Editing a minibinder against the chaperone SecB

The starting design is an 88-residue minibinder that lays two helices against its target, the protein-export chaperone SecB from Bacteroidota. All structures and outcomes here are computed predictions, with no experimental confirmation.

Target sequence, possibly one domain of the protein: MGQDIKKAAFSLNGYRFNKVSLDLAGLKQDSVFDLDFKPSGLFHHNTGVFRLTFLFSAKIANVEVISVNCQAEFMFESARTLEDIPDYFYANSIAILFPYVRAFVSTVSLQANIPPIIIPTLNLSPLKDYLKANTIISNGK

Starting binder sequence: GEEEEEEMERLSDEYEATMEKIAMALVRIKSLGTEEASEVYSKRQNLFFDFSIRFNQASESGDIDGMRAVLAEAVASKDEIYAFLESQ

This is the structural model for those sequences.
């Protein structure tokens, strides 16, 4: 007995990386990265567009080695208030976007001629809660 | 149990690796700029979107068979994408 997959009520319009920084001066072979992931959202109720900003950073001893600002736009067919956004969106939007973030970080690391920065499999539970808590509504600007 | 947790973790790791490869390849397809590439991009992006939703749902419900099925589909899609790129 299989579970029916719910049809998505939203689509991905696009994404881009607005900012990337890389500072390798302190990087050593045995460096240990502290990774940070900060998703946030801005919902435009007039158009049904959800703008997700995903901030990724990796630090060594509190010095930022790499940071990435990725911004994606999701379009809802019917949602117009924060209460209209289905709860499953918050985890799924991150799940859809993160492979692109991971690919970008890998590409930057490769071109900088450093070992890849290993990003572990994400635990979506706390990240979806963080995104939801950091989502605000905009009145059309 | 522990065996199920380990299997789910293994599937998630393989799935994430597969999706990263697809994401990178989709960027390559988009950059080709041809009408054929645009059609392939749209088809594969829709599948990528669908895999993401289905895998997350299976993972949240502990549905290991569902996770395996989505992973197999993602791997097949990756192979088809790579074949398209090689033909270019």
């Amino acid at each position: 007995m299989g579970q029916d997959i719910k049809k998505a009520a939203f689509s991905l319009n696009g994404y881009r990386f607005n900012k990337v920084s890389l500072d390798l001066a302190g990087l050593k072979q045995d460096s240990v990265f502290d990774l940070d992931f900060k998703p946030s959202g801005l919902f435009h109720h007039n158009t049904g567009v959800f703008r997700l900003t995903f901030l990724f950073s990796a630090k060594i001893a509190n010095v930022e080695v790499i940071s990435v600002n990725c911004q994606a736009e999701f379009m809802f067919e019917s949602a117009r208030t924060l209460e209209d956004i289905p709860d499953y969106f918050y985890a799924n939007s991150i799940a859809i976007l993160f492979p692109y973030v991971r690919a970008f970080v890998s590409t930057v690391s490769l071109q900088a001629n450093i070992p890849p920065i290993i990003i572990p499999t994400l635990n979506l539970s706390p990240l979806k809660d963080y995104l939801k808590a950091n989502t605000i509504i905009s009145n059309g600007k | 149990g522990e065996e199920e947790e380990e299997e789910m973790e293994r599937l998630s790791d393989e799935y994430e690796a597969t999706m990263e490869k697809i994401a990178m390849a989709l960027v390559r397809i988009k950059s080709l700029g041809t009408e054929e590439a645009s059609e392939v991009y749209s088809k594969r992006q829709n599948l990528f979107f669908d895999f993401s939703i289905r895998f997350n749902q299976a993972s949240e419900s502990g549905d290991i068979d569902g996770m395996r099925a989505v992973l197999a589909e993602a791997v097949a899609s990756k192979d088809e994408i790579y074949a398209f790129l090689e033909s270019q």

On the binder's first helix, Met19, Ala23 and Met24 cover a helical patch formed by target Pro99, Tyr100 and Ala103. Binder Glu20 hydrogen bonds to target Ser106, while binder Asp13 and Glu16 meet Thr121 in a target loop. From the second helix, Gln45 and Phe48 reach the same patch, Phe49 and Ser52 lie against target Ile96, and Ile53 and Asn56 meet target Asn92. Each variant is made from the baseline, the best design so far, and compared with it.

Q: Does the Ala23Phe variant lose predicted affinity for the target?

A: Yes, a great deal of predicted affinity is lost. Binder Ala23 fits its methyl group against target Pro99 and Tyr100, and with phenylalanine the binder cannot be placed reliably. The helices probably approach too closely here to admit a ring. Ala23 stays.

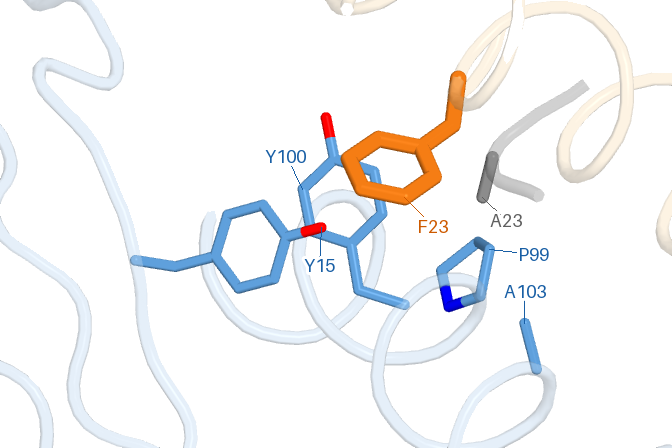
Ala23Phe near target Pro99, Tyr100 and Ala103, with the old side chain in gray, the new one in orange and target residues in blue. Here and below, any dashes link polar atoms that lie close in one sampled model; the discussion ignores those that don't recur across predictions.

Q: Do Glu16Lys and Phe48Met weaken the modelled interaction between binder and target?

A: Yes, the modelled interaction weakens sharply, and both are dropped. Binder Glu16 rests against target Thr121, and binder Phe48 against target Pro99 and Tyr100, but the variant has no dependable binding arrangement. A positive charge near target Arg102 could be responsible, as could the loss of aromatic packing.

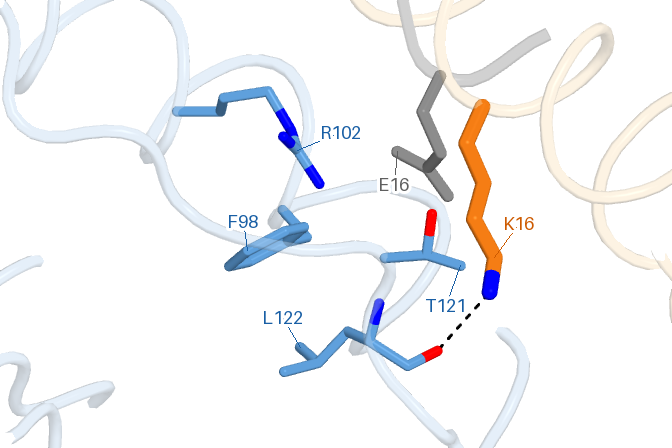
Glu16Lys with target Arg102, Thr121 and Leu122.

Q: Is the Asp13Asn variant predicted to strengthen or weaken binding?

A: It is predicted to strengthen it. Both side chains hydrogen bond from the first helix to target Thr121, so the contacts do not explain the gain. A neutral amide may simply cost less than a charged carboxylate to draw out of water. Asn13 enters the baseline.

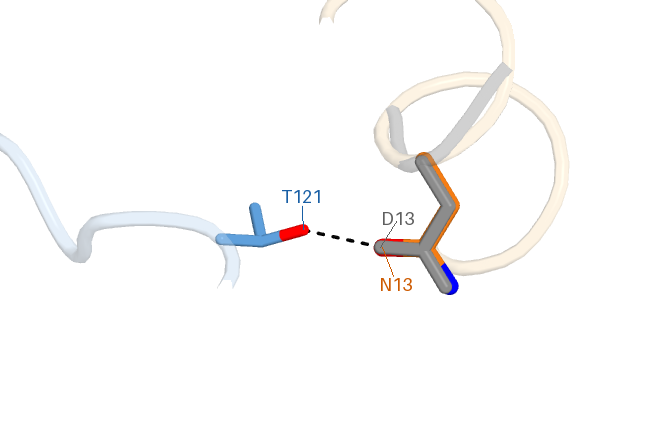
Asp13Asn beside target Thr121.

Q: Is predicted binding better after Met24Tyr, or not?

A: It is not; predicted binding is much worse. Met24, on the binder's first helix, sits against target Ala103, whereas tyrosine only grazes target Ala103 and Thr107. A flexible chain seems to follow this surface better than a rigid ring. Met24 is kept.

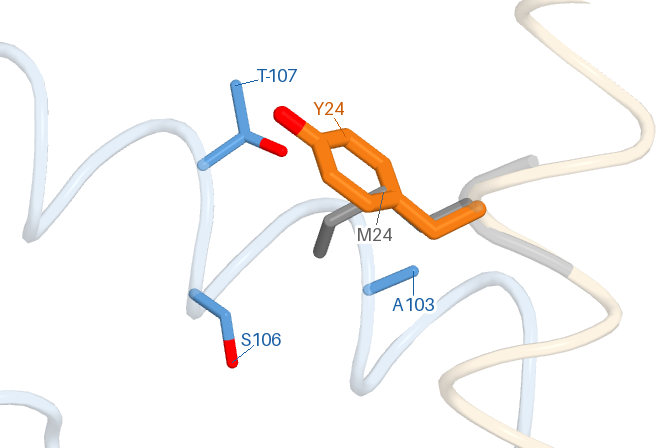
Met24Tyr with target Ala103, Ser106 and Thr107.

Q: Do Phe48Tyr and Ile53Arg hurt the computed binding?

A: Yes, they hurt computed binding badly, and neither is kept. In the baseline, binder Phe48 covers target Pro99 and Tyr100, and binder Ile53 lies against target Asn92. The variant yields no trustworthy complex. Both edits put polar groups on hydrophobic positions of the second helix, but their effects cannot be separated here.

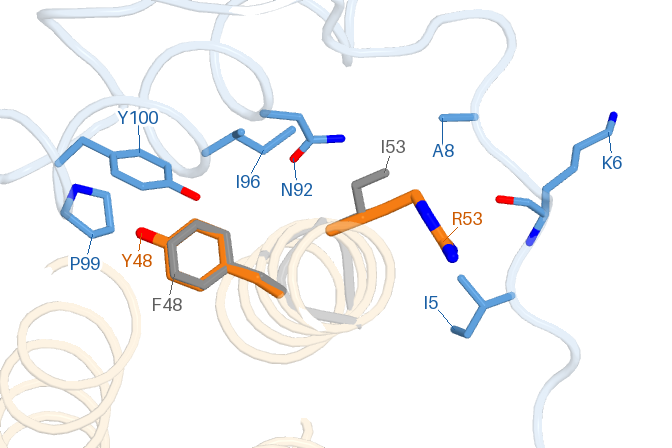
Phe48Tyr and Ile53Arg laid onto the earlier design's pose, with target Asn92, Ile96, Pro99 and Tyr100.

Q: Should I expect Ser52Val to leave binding intact, or change it?

A: Expect a change for the better. Ser52, on the binder's second helix, contacts target Ile96, and valine reaches target Ala95 as well. Binder Val27 also settles against target Tyr100. A small hydrophobic branch plausibly suits these nonpolar neighbours better than a hydroxyl does. Val52 joins Asn13 in the baseline.

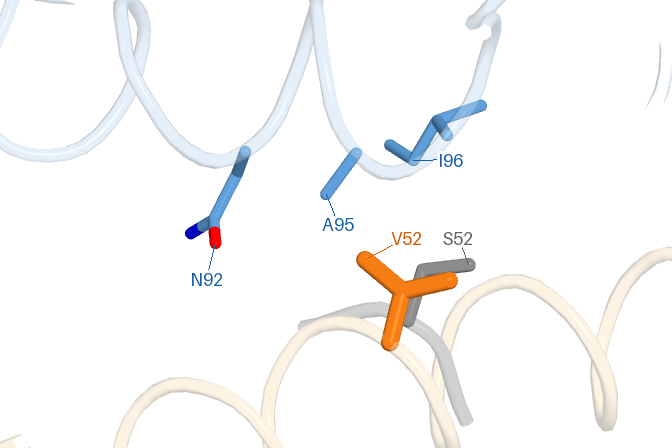
Ser52Val with target Asn92, Ala95 and Ile96.

Q: Does the variant with Glu20Lys and Val52Leu lose predicted affinity?

A: Yes, predicted affinity falls steeply, so the baseline stands. Binder Glu20 lies along target Arg102 and Ala103 and bonds to target Ser106, while binder Val52 meets target Ala95 and Ile96. The variant's placement is uncertain. Lysine may be repelled by the arginine, leucine may be too long for its site, or both.

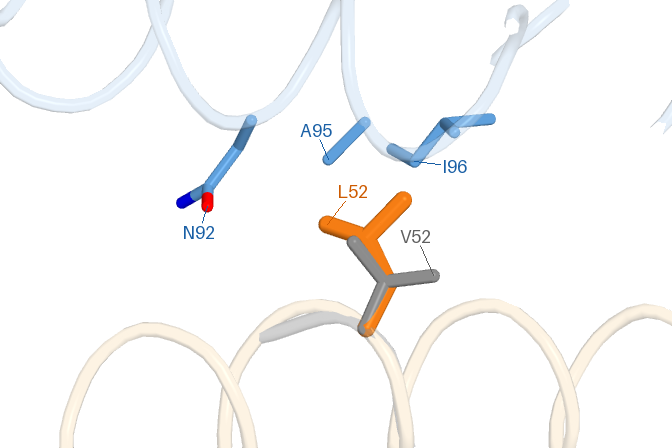
Val52Leu laid onto the earlier design's pose, with target Asn92, Ala95 and Ile96.

Q: Does Phe48Trp weaken the modelled interaction?

A: Yes, it weakens the modelled interaction. Tryptophan keeps the contacts with target Pro99 and Tyr100, and it adds packing against target Ile96 and a hydrogen bond to that residue's backbone. These contacts do not account for the loss, though the larger ring may disturb how the helices sit. Phe48 remains.

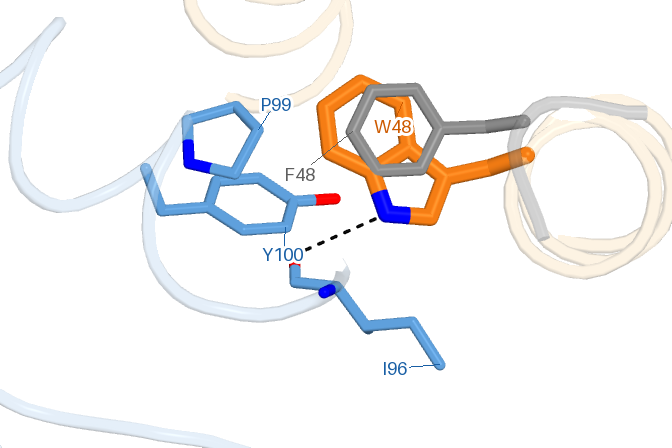
Phe48Trp with target Ile96, Pro99 and Tyr100.

Q: Is the Ile53His variant predicted to strengthen or weaken binding?

A: It is predicted to weaken it greatly. In this baseline binder Ile53 only brushes target Asn92, while histidine hydrogen bonds to it. The contacts leave the result unexplained, but a new hydrogen bond need not be a net gain, since both partners give up bonds to water. Ile53 stays.

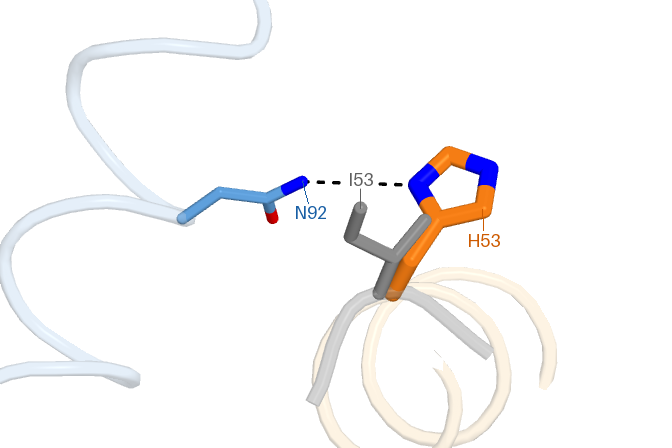
Ile53His beside target Asn92.

Q: Is computed binding better after Ser12Asn and Glu20Gln, or not?

A: No, computed binding is far worse, and both edits are discarded. Binder position 12, on the first helix, skims target Thr121 before and after. Binder Gln20 still lies along target Arg102 and Ala103 but lacks glutamate's hydrogen bond to target Ser106. Losing that bond and the negative charge near the arginine is a plausible cause, although neither edit is isolated.

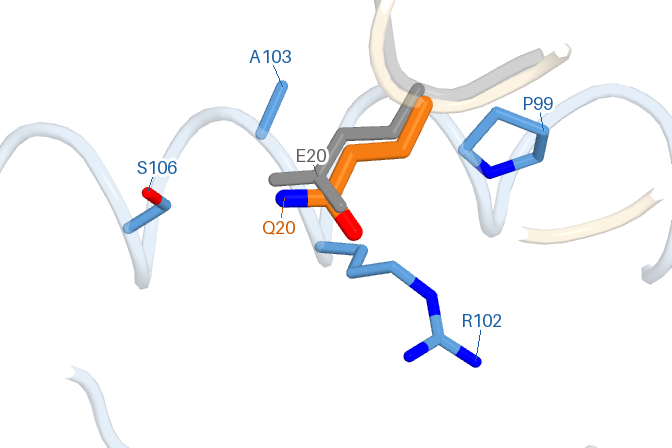
Glu20Gln with target Arg102, Ala103 and Ser106.

Q: Do Phe48Tyr and Val52Phe hurt predicted binding?

A: Yes, predicted binding suffers severely. Binder Phe48 and Val52 sit a helical turn apart, together covering target Ala95, Ile96, Pro99 and Tyr100. With both enlarged, no reliable complex emerges, which suggests crowding against the target helix. Neither edit carries forward.

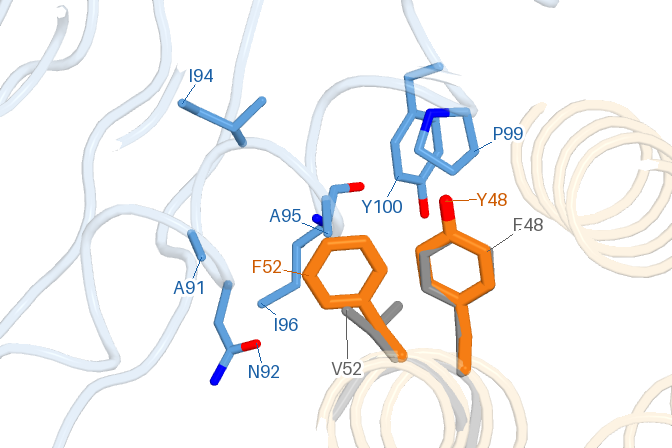
Phe48Tyr and Val52Phe laid onto the earlier design's pose, with target Ala95, Ile96, Pro99 and Tyr100.

Q: Should I expect Ile53Asn to leave binding intact, or change it?

A: Expect a large change for the worse. Binder Ile53 has only light contact with target Asn92, yet asparagine leaves the binder's position in doubt. So slight a contact hardly explains this. Taken with histidine, it hints that polar side chains are poorly tolerated here. Ile53 is retained.

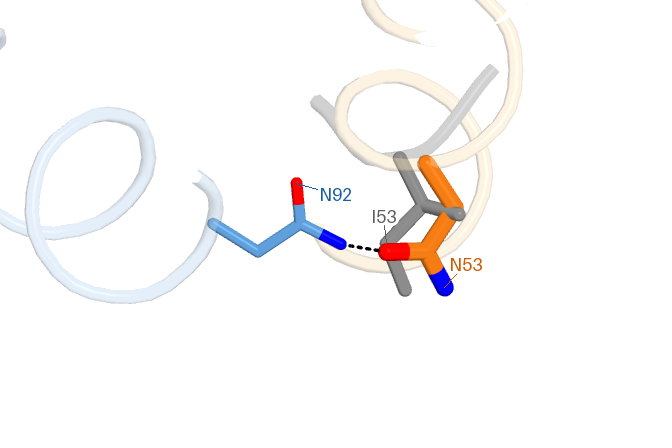
Ile53Asn beside target Asn92.

Q: Does the variant with Ile53Ala and Asn56Val lose predicted affinity?

A: No, predicted affinity is about preserved. Alanine brushes target Asn92 much as isoleucine does. Binder Val56 gives up the hydrogen bond to target Asn92 for glancing contacts with target Ala91, Asn92, Ala95 and Leu124, and binder Glu60 gains a salt bridge with target Lys128. Gains and losses may cancel. The baseline does not change.

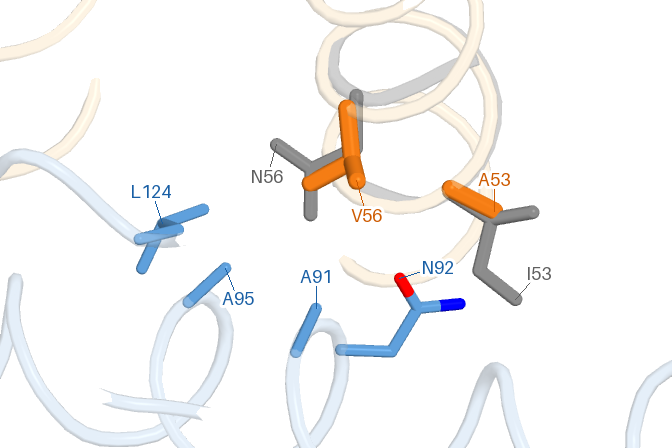
Asn56Val and Ile53Ala with target Ala91, Asn92, Ala95 and Leu124.

Q: Do Gln45Lys and Phe49Glu weaken the modelled interaction?

A: No, the modelled interaction tightens. On the binder's second helix, Gln45 hydrogen bonds to target Tyr100, whereas Lys45 bonds to the backbone of Leu12 in a target strand. Binder Phe49 touches target Phe10, Ser11, Leu12 and Ile96, of which Glu49 keeps only Ile96. Binder Val27 also loses its packing against target Tyr100.

The reduced packing does not explain a gain. Lysine is well suited to donating a hydrogen bond to a backbone carbonyl, and opposite charges a turn apart may steady the binder's helix, but neither edit can take the credit alone. Both enter the baseline.

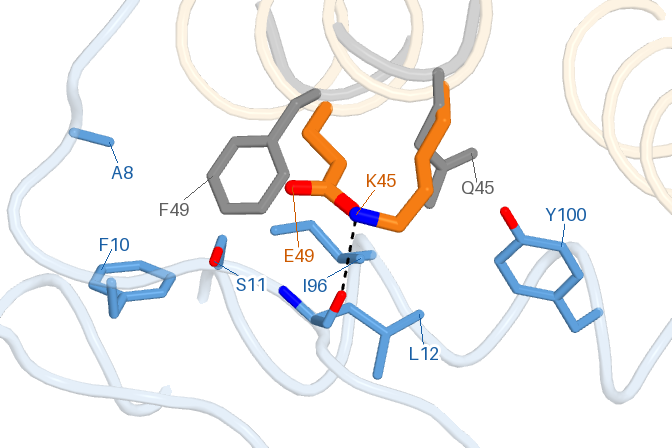
Phe49Glu and Gln45Lys with target Phe10, Ser11, Leu12, Ile96 and Tyr100.

Q: Is Phe48Tyr on its own predicted to strengthen or weaken binding?

A: It is predicted to weaken it. Like tryptophan, tyrosine keeps target Pro99 and Tyr100, adds contact with target Ile96 and hydrogen bonds to its backbone. Again the added contacts do not explain the loss. The site appears to prefer a ring without extra bulk or polarity, and Phe48 stays.

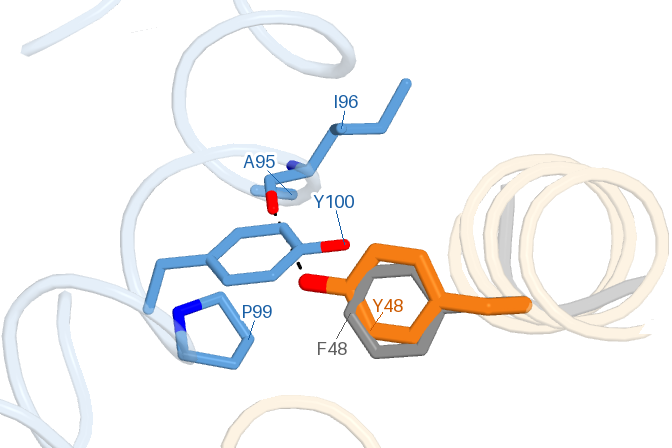
Phe48Tyr with target Ala95, Ile96, Pro99 and Tyr100.

Q: Is predicted binding better after Asn13Gln, or not?

A: Not better; predicted binding is about unchanged. Binder Asn13 hydrogen bonds to target Thr121, while the longer glutamine merely grazes it. This suggests that the earlier gain over aspartate owes more to removing the charge than to the bond. The baseline keeps Asn13.

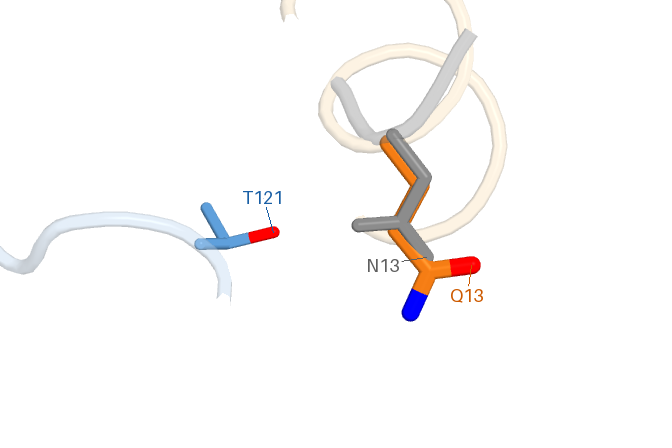
Asn13Gln beside target Thr121.

Q: Do Val27Thr and Ser31Ala hurt the computed binding?

A: No, computed binding is essentially unchanged. On the binder's first helix, Val27 lightly touches target Tyr15, and the similarly shaped threonine skims target Tyr15 and Tyr100. Binder position 31 has no consistent target contact with either side chain. Both positions seem peripheral, and neither edit is adopted.

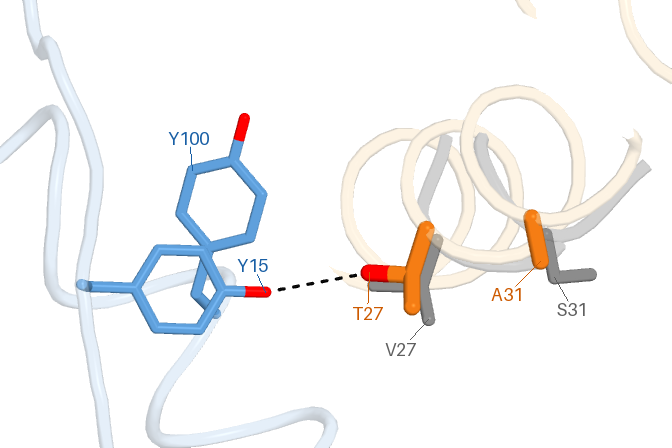
Val27Thr and Ser31Ala with target Tyr15 and Tyr100.

The best design overall carries Asp13Asn, Gln45Lys, Phe49Glu and Ser52Val. It is predicted to bind far better than the starting design, and its interface is modelled with confidence.

Final binder sequence: GEEEEEEMERLSNEYEATMEKIAMALVRIKSLGTEEASEVYSKRKNLFEDFVIRFNQASESGDIDGMRAVLAEAVASKDEIYAFLESQ

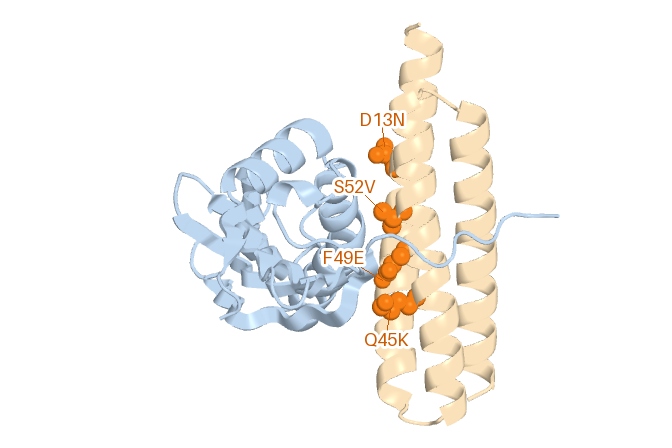
The whole final complex, with the target in pale blue, the binder in pale orange and the side chains that differ from the start as orange spheres.

The predictions favor a closely fitted nonpolar core over the target's helical surface from Ala95 to Ala103. On the binder, this means a small Ala23, a flexible Met24, a plain aromatic Phe48 and a compact, hydrophobic Val52. Binder Met19 also lies in this core, though no variant tests it.

Around the core, the predictions favor a neutral amide at binder position 13 beside target Thr121, and the binder pair Lys45 and Glu49, with the lysine reaching the backbone of target Leu12. The best design also keeps binder Glu16, which forms a salt bridge with target Arg102, and binder Glu20, which bonds to target Ser106, although these acids are tested only in paired edits. Binder Ile53 and Asn56 meet target Asn92, where alanine and valine together do about as well.

The predictions argue against large rings at binder positions 23 and 24, bigger or more polar rings at 48, and polar side chains at 53. Less certainly, they argue against replacing the acids at 16 and 20 or going larger than valine at 52. An extra hydrogen bond is not enough to recommend an edit, since those gained at 48 and 53 come with weaker predicted binding.